Designing a minibinder against an Aspergillus DUF636 domain protein

The target is a DUF636 domain protein from Aspergillus.

Target sequence: MVVGGCFCGNIRVEYNGEPIISALCHCYDCRKLTGTLFTYSFVVHKADLKITGSPKEVAKRADSGNHIKNYFCSDCGTPIYGHKITPSGTPEEITILRAGISTILSF

Starting binder sequence: GLFTLTIRISKNNLTEDFEVIGEEDEDDEGDSELNRREALELARITIRGLRDESLLYLAAYEAMKKPFDPIIMLDKKGIYTITFKRR

The predicted pose of the binder on its target:
Amino acid sequence: MVVGGCFCGNIRVEYNGEPIISALCHCYDCRKLTGTLFTYSFVVHKADLKITGSPKEVAKRADSGNHIKNYFCSDCGTPIYGHKITPSGTPEEITILRAGISTILSF
Amino acid sequence: GLFTLTIRISKNNLTEDFEVIGEEDEDDEGDSELNRREALELARITIRGLRDESLLYLAAYEAMKKPFDPIIMLDKKGIYTITFKRR
């Protein structure tokens, strides 16, 4: 089980199970979104993720062809997750959870 | 660029014995050989950073100097799939 949250505590996350994939991404967008040289994220099923609080959508300057919406805590700025949706929607929605805000309580 | 190289390697055998599992190049220039050579060199640097976590940020810095954005995925079976997409 993975639990975590933002710096101020207003947003909490809880994921039961293991991530589908752990990913490091070095792209420029990811570096700008987090202020780091790469991101470390857990790719999870949206249905298995519980989020408490109200993350805000990050503004983006232009369509990149990458249909990921990113969310952060509007109170403290902590990046929380990205949400991948096809242009027509998808039954296989995934969430890209920022691993650095998480504590793994059990496997 | 539309050049993409994809490799696969087990987390239990992080050596230069990786498998190239995909290569796409829709570039209208004759630079495919150079793109491939540069991506393979970056693959070796990336694997070294994965093998020795103290080198991970140094590997990321070396990646920034090349025209590729690595995406590194690790599945539940311990298999890395690493994609090098030219910027």

Every structure and outcome here is a computed prediction, and none is a laboratory measurement.

Step 1. Problem: May I ask whether Ala60→Leu, in the binder's second helix, is bad news for predicted binding? Solution: Yes, it is bad news. Leucine is much bulkier than alanine and may want more room than this spot offers. However, neither version can be placed reliably on the target, so contacts cannot explain the loss. The starting design remains the parent, the design on which the next mutation is made.

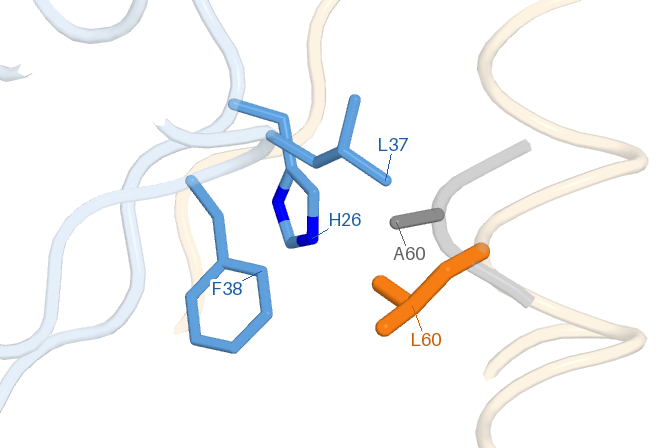
Ala60→Leu is shown with target His26, Leu37 and Phe38, the old side chain in gray, the new one in orange and the target's residues in blue. The close-ups each come from a single predicted structure, whose polar contacts are dashed; a bond that most other predictions lack is treated as absent in the text.

Step 2. Problem: Predicted gain, loss or no change from Ile71→Arg, in the binder's third strand? Solution: Essentially no change. A branched hydrocarbon gives way to a long, positively charged side chain, yet the binder still has no settled position on the target. A tie between two such uncertain models says little about what this site prefers. The parent keeps Ile71.

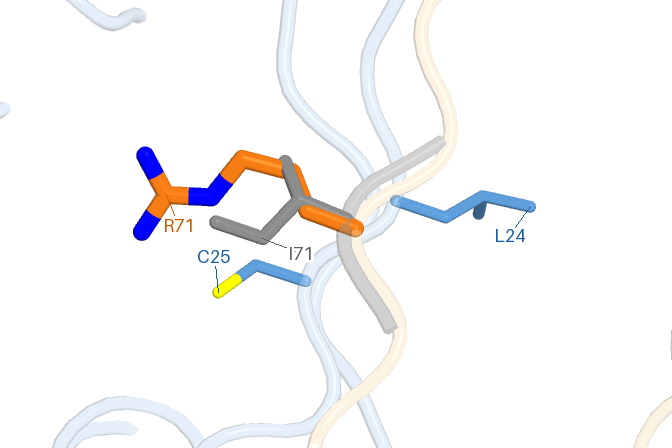
Ile71→Arg is shown with target Leu24 and Cys25.

Step 3. Problem: Is Met64→Ala, in the second helix, expected to enhance affinity or reduce it? Solution: It is expected to do neither. Trimming methionine to a methyl group removes a flexible, greasy surface, but with no dependable binding geometry before or after, we cannot say what that surface might meet. Met64 stays.

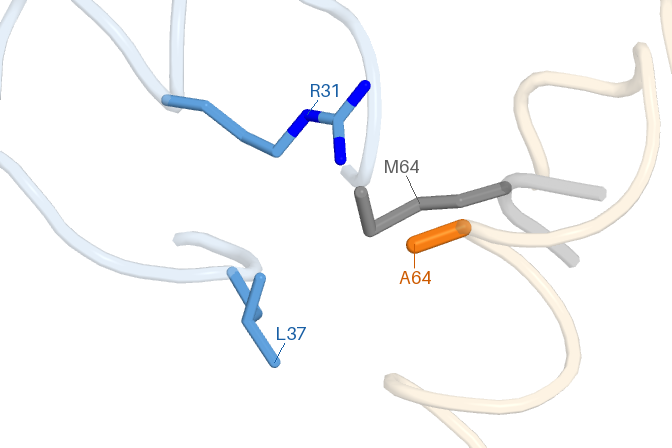
Met64→Ala is shown with target Arg31 and Leu37.

Step 4. Problem: Before Pro70→Trp goes on the order sheet, is this third-strand mutation predicted to hurt binding? Solution: No, it helps. A credible complex now appears, in which Trp70 rests against target His26 and the two residues hydrogen-bond through their backbones. Proline has no amide hydrogen and fits poorly into a sheet, so replacing it plausibly frees the strand to pair with the target, while the indole ring adds a broad surface. The Trp70 design becomes the parent.

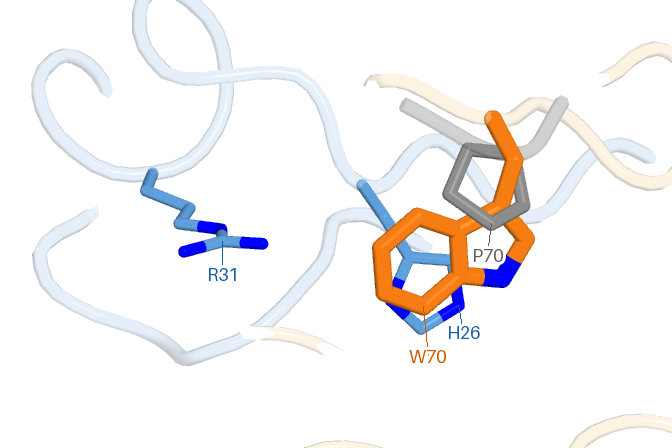
Pro70→Trp is shown with target His26 and Arg31.

Step 5. Problem: Is predicted binding gained or reduced with Trp70→Phe? Solution: Greatly reduced. The parent's backbone bond and ring contact with target His26 give way to a model that cannot dock the binder with any certainty. Phenylalanine is aromatic and has an amide hydrogen, so neither property is enough. The indole's greater size or its particular shape probably matters. Trp70 stays.

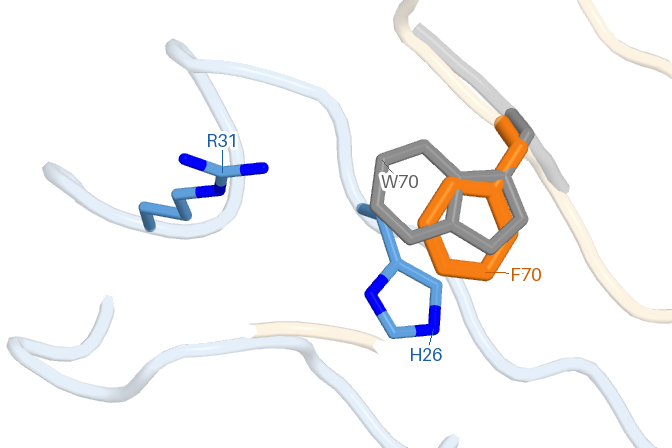
Trp70→Phe is shown with target His26 and Arg31, the variant overlaid on the parent's pose.

Step 6. Problem: Any predicted binding penalty from Ile72→Pro, further along the third strand? Solution: Yes, a heavy one. Ile72 forms a backbone hydrogen bond with target Leu24 and leans on that residue; with proline, no trustworthy complex remains. Proline cannot donate a backbone hydrogen bond and restricts the chain's angles, so it likely disrupts the pairing of binder and target strands. The parent keeps Ile72.

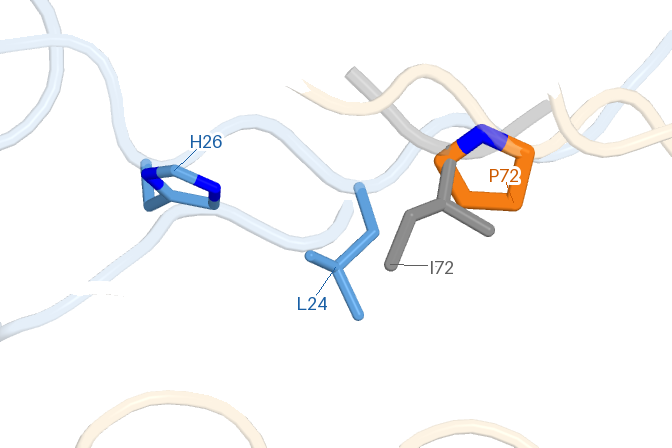
Ile72→Pro is shown with target Leu24 and His26.

Step 7. Problem: May I ask whether Trp70→Leu is bad news for modelled binding? Solution: Yes, very bad news. Where tryptophan holds target His26 by both backbone and side chain, leucine leaves the binder's placement unresolved. Taken with phenylalanine, this suggests that a merely hydrophobic residue cannot replace the wide, flat indole. Trp70 is retained.

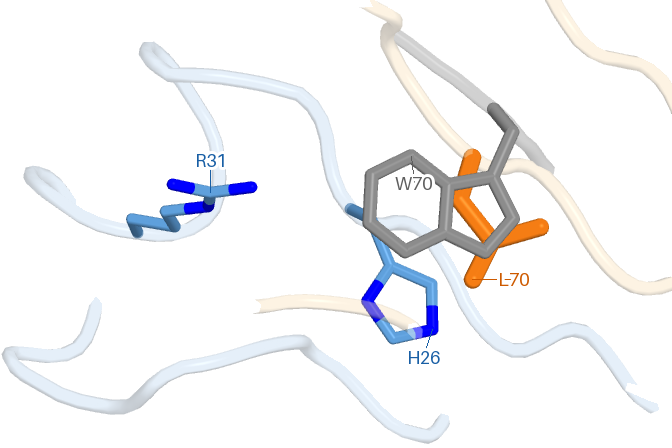
Trp70→Leu is shown with target His26 and Arg31, the variant superimposed on the parent's pose.

Step 8. Problem: Predicted gain, loss or no change from Leu74→Arg, in the third strand? Solution: A large gain. Both residues make the same backbone hydrogen bond with target Ser22, so the contacts do not account for it. One possibility is that this side chain faces water, where a charged group is more comfortable than leucine. Arg74 joins Trp70 in the new parent.

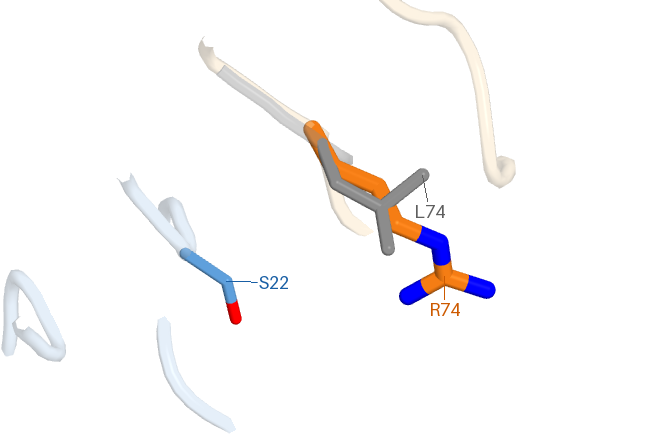
Leu74→Arg is shown with target Ser22.

Step 9. Problem: Is Ile72→Val expected to enhance affinity or reduce it? Solution: It is expected to reduce it sharply. Valine keeps the backbone bond to target Leu24 but loses isoleucine's packing against that residue. Elsewhere, binder Tyr57 parts from target Leu37 and Phe38, and binder Arg87 comes near the like-charged target Arg31. Valine suits strands well, so the likely trouble is that, being one carbon smaller, it underfills the site and lets the binder shift. Ile72 stays.

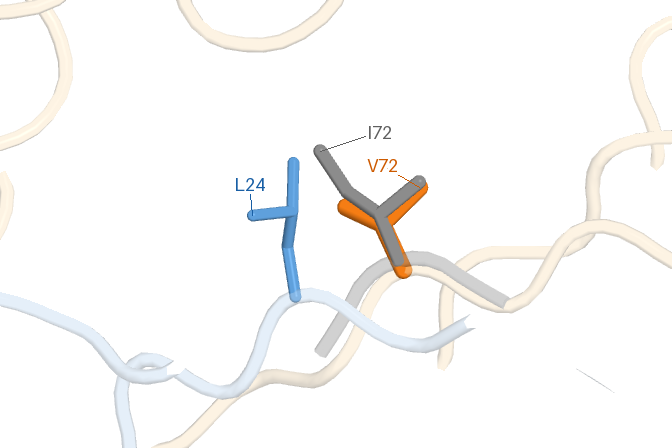
Ile72→Val is shown with target Leu24.

Step 10. Problem: Before we order Met73→Gln, in the third strand, is it predicted to hurt binding? Solution: Yes, binding suffers badly. Both side chains lie against target Ile21, so the contact itself survives. The difference is probably chemical: methionine offers isoleucine a nonpolar partner, whereas glutamine, though similar in length, brings an amide that prefers water or a hydrogen-bonding partner. The parent keeps Met73.

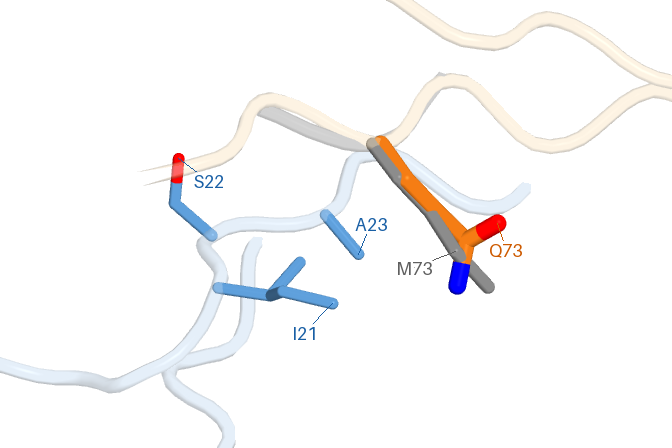
Met73→Gln is shown with target Ile21, Ser22 and Ala23.

Step 11. Problem: Is predicted binding gained or reduced with Asp69→Glu, near the start of the third strand? Solution: Gained. Aspartate sits against target Cys27 and forms a salt bridge with target Arg31. Glutamate keeps the Cys27 contact but exchanges the salt bridge for a hydrogen bond to the backbone of target Tyr28. Its extra methylene seems to bring the carboxylate to a better anchor, so a salt bridge need not be the best use of a charge. Glu69 is carried forward with Trp70 and Arg74.

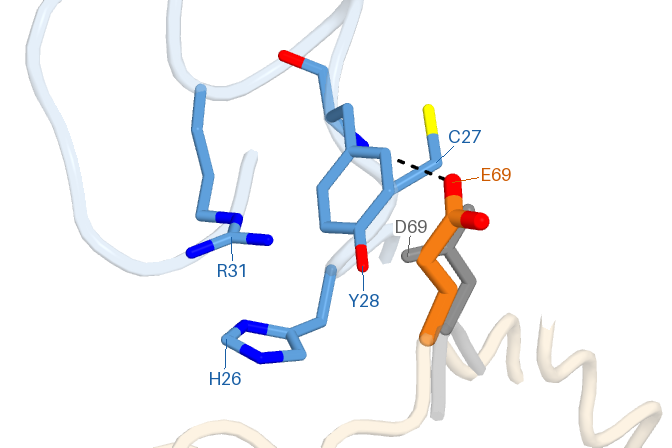
Asp69→Glu is shown with target His26, Cys27, Tyr28 and Arg31.

Step 12. Problem: Any predicted binding penalty from Glu69→Lys? Solution: Yes, a large penalty. Lysine lies along target Cys27 and Tyr28, but glutamate's hydrogen bond to the Tyr28 backbone is gone. Its ammonium group cannot accept a hydrogen bond as a carboxylate does, and positive charge is probably unwelcome in the neighbourhood of target Arg31. Glu69 stays.

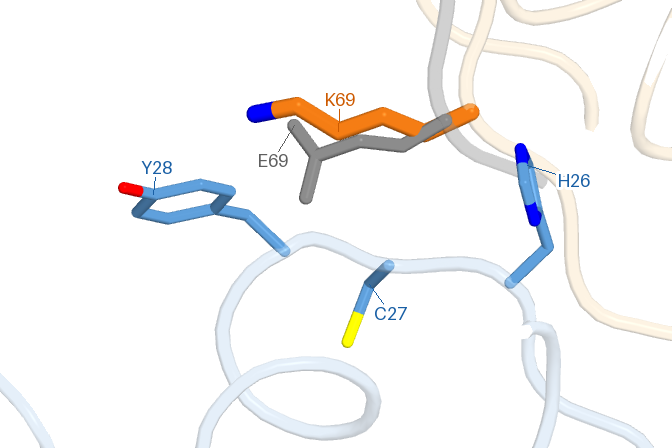
Glu69→Lys is shown with target His26, Cys27 and Tyr28.

Step 13. Problem: May I ask whether Asp75→Asn, toward the end of the third strand, is bad news for predicted binding? Solution: No, it is neither good nor bad. Either residue only grazes target Ile20 and Ile21. The mutation removes a charge while preserving shape, and that charge appears to matter little at the fringe of the interface. The parent keeps Asp75.

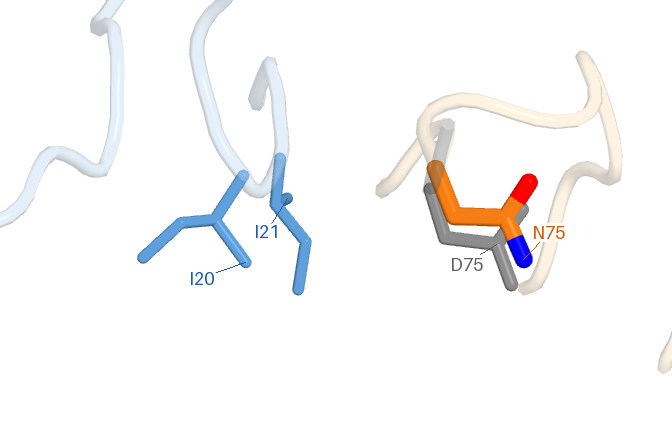
Asp75→Asn is shown with target Ile20 and Ile21.

Step 14. Problem: Predicted gain, loss or no change from Trp70→Thr? Solution: A large loss. In the current parent, the indole spans target Leu24, His26 and Phe38. Threonine retains only the backbone bond and packing with His26. The binder's second helix also loosens: Leu56 leaves target Phe38, while Ala60 and Met64 lose their hold on His26. Tryptophan thus seems to seat the helix as well as the strand, which a small strand-loving residue cannot do. Trp70 stays.

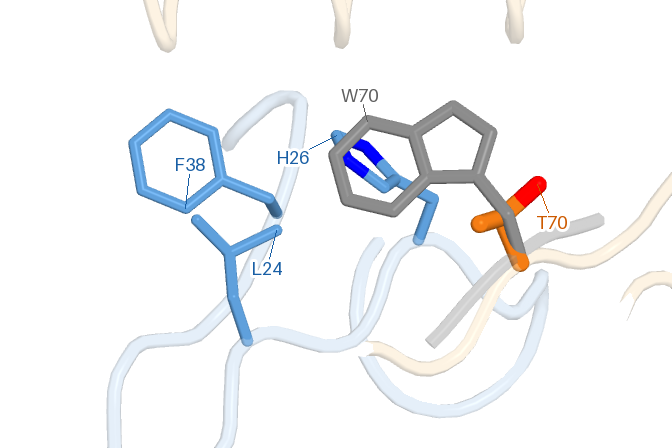
Trp70→Thr is shown with target Leu24, His26 and Phe38.

Step 15. Problem: Is Leu56→Lys, in the second helix, expected to enhance affinity or reduce it? Solution: It is expected to reduce it greatly. Leucine nestles against target Phe38. Lysine touches both Phe38 and Leu24, and binder Met64 newly meets target Arg31 and Leu37, so the design fares worse despite added contacts. The likely cost is placing a charge, which wants water, against a hydrophobic patch. The parent keeps Leu56.

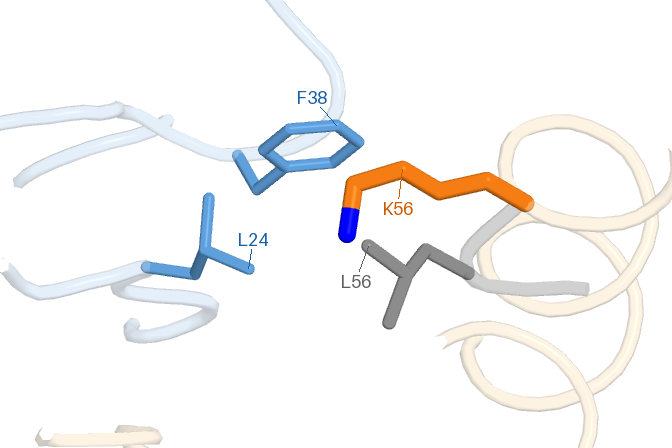
Leu56→Lys is shown with target Leu24 and Phe38.

Step 16. Problem: Before Ile71→Tyr goes on the order sheet, is it predicted to hurt binding? Solution: Yes, binding suffers. Both side chains rest on target Cys25, so the contacts offer no clear reason. A rigid phenol ring may fit beside the small cysteine less easily than an aliphatic chain does. The earlier tie with arginine cannot test this idea, since that binder had no settled position. Ile71 stays.

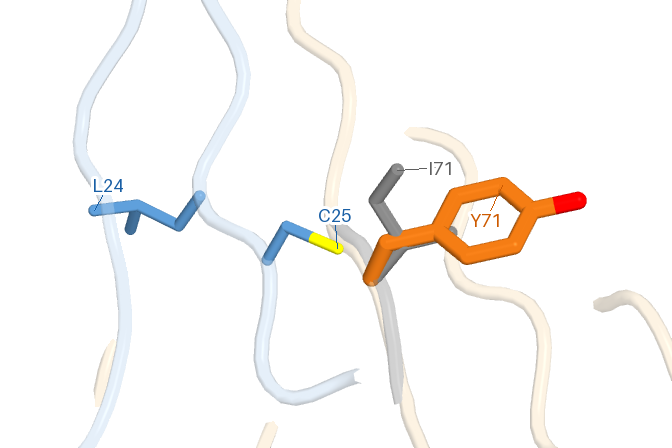
Ile71→Tyr is shown with target Leu24 and Cys25.

Step 17. Problem: Is predicted binding gained or reduced with Arg74→Lys? Solution: Neither; it is about the same. The backbone hydrogen bond to target Ser22 persists. Since lysine matches arginine, and leucine does far worse than arginine, the position seems to favor a long, polar or positive side chain without needing the guanidinium group itself. Arg74 remains in the parent.

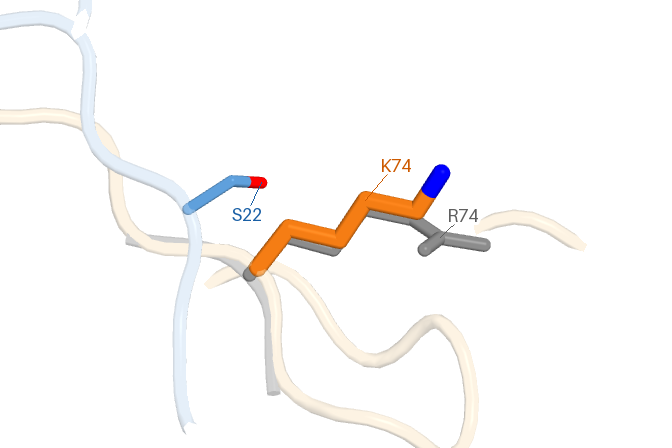
Arg74→Lys is shown with target Ser22.

Step 18. Problem: Any predicted binding penalty from Glu69→Gly? Solution: Yes, a severe one. Glycine loses the hydrogen bond to target Tyr28 and merely brushes His26 and Cys27. The helix contacts rearrange too: binder Ala60 meets target Phe38 as Leu56 leaves it, and Met64 reaches target Arg31 and Leu37. Since lysine also does poorly, the missing carboxylate is a likely cause, perhaps compounded by glycine's floppiness. Glu69 stays.

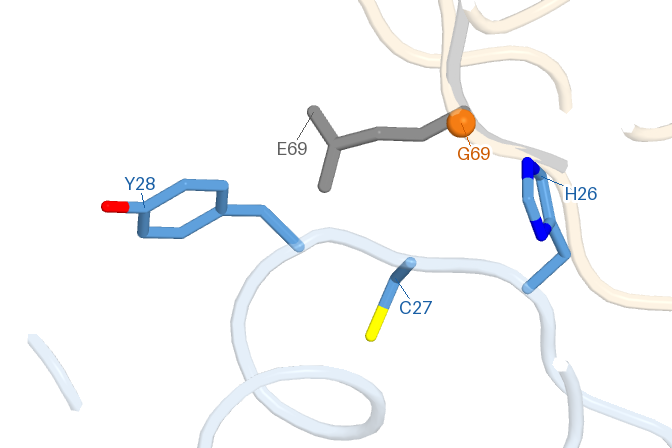
Glu69→Gly is shown with target His26, Cys27 and Tyr28.

Step 19. Problem: May I ask whether Ile71→Leu is bad news for computed binding? Solution: No, it is neither good nor bad. Leucine takes over isoleucine's contact with target Cys25. The two have the same size and differ in branching, so this site appears to accept a medium aliphatic side chain of either shape more readily than tyrosine. The parent keeps Ile71.

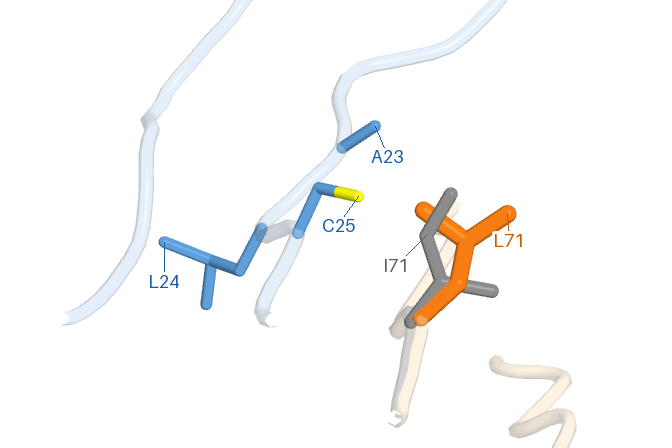
Ile71→Leu is shown with target Ala23, Leu24 and Cys25.

The best design overall carries Pro70→Trp, Leu74→Arg and Asp69→Glu. It is predicted to bind far better than the starting design, and its interface is modelled with confidence.

Final binder sequence: GLFTLTIRISKNNLTEDFEVIGEEDEDDEGDSELNRREALELARITIRGLRDESLLYLAAYEAMKKPFEWIIMRDKKGIYTITFKRR

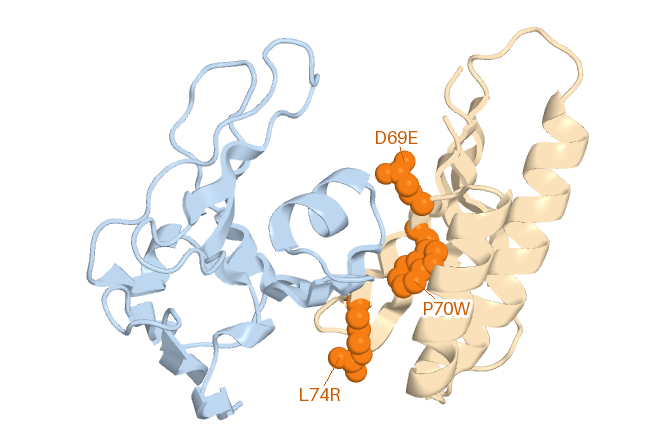
The whole final complex is shown with the target in pale blue, the binder in pale orange and the side chains that differ from the start as orange spheres.

What, then, does this target want? The predictions favor a binder strand that pairs with the target's own, with backbone hydrogen bonds from binder positions 70, 72 and 74 to target His26, Leu24 and Ser22. Position 70 does best with tryptophan, covering Leu24, His26 and Phe38, and position 72 with isoleucine against Leu24. On the strand's other face, they favor isoleucine or leucine at 71 against Cys25 and methionine at 73 against Ile21. Glutamate at 69 reaches the Tyr28 backbone, arginine or lysine serves at 74, and position 75 accepts aspartate or asparagine.

The binder's second helix supplies the rest of the main interface. Leu56 meets target Phe38, Tyr57 meets Leu37 and Phe38, and Ala60 and Met64 lie against His26, while in a loop beyond the strand Lys76 rests on target Glu18 and Ile20. Of these, only Leu56 is tested in a well-placed complex, so the others are less certain guides.

The predictions disfavor proline in the pairing strand, smaller side chains at 70 or 72, tyrosine at 71, leucine at 74, and lysine or glycine at 69. They also disfavor polar replacements such as lysine at 56 and glutamine at 73, where the target presents a hydrophobic surface.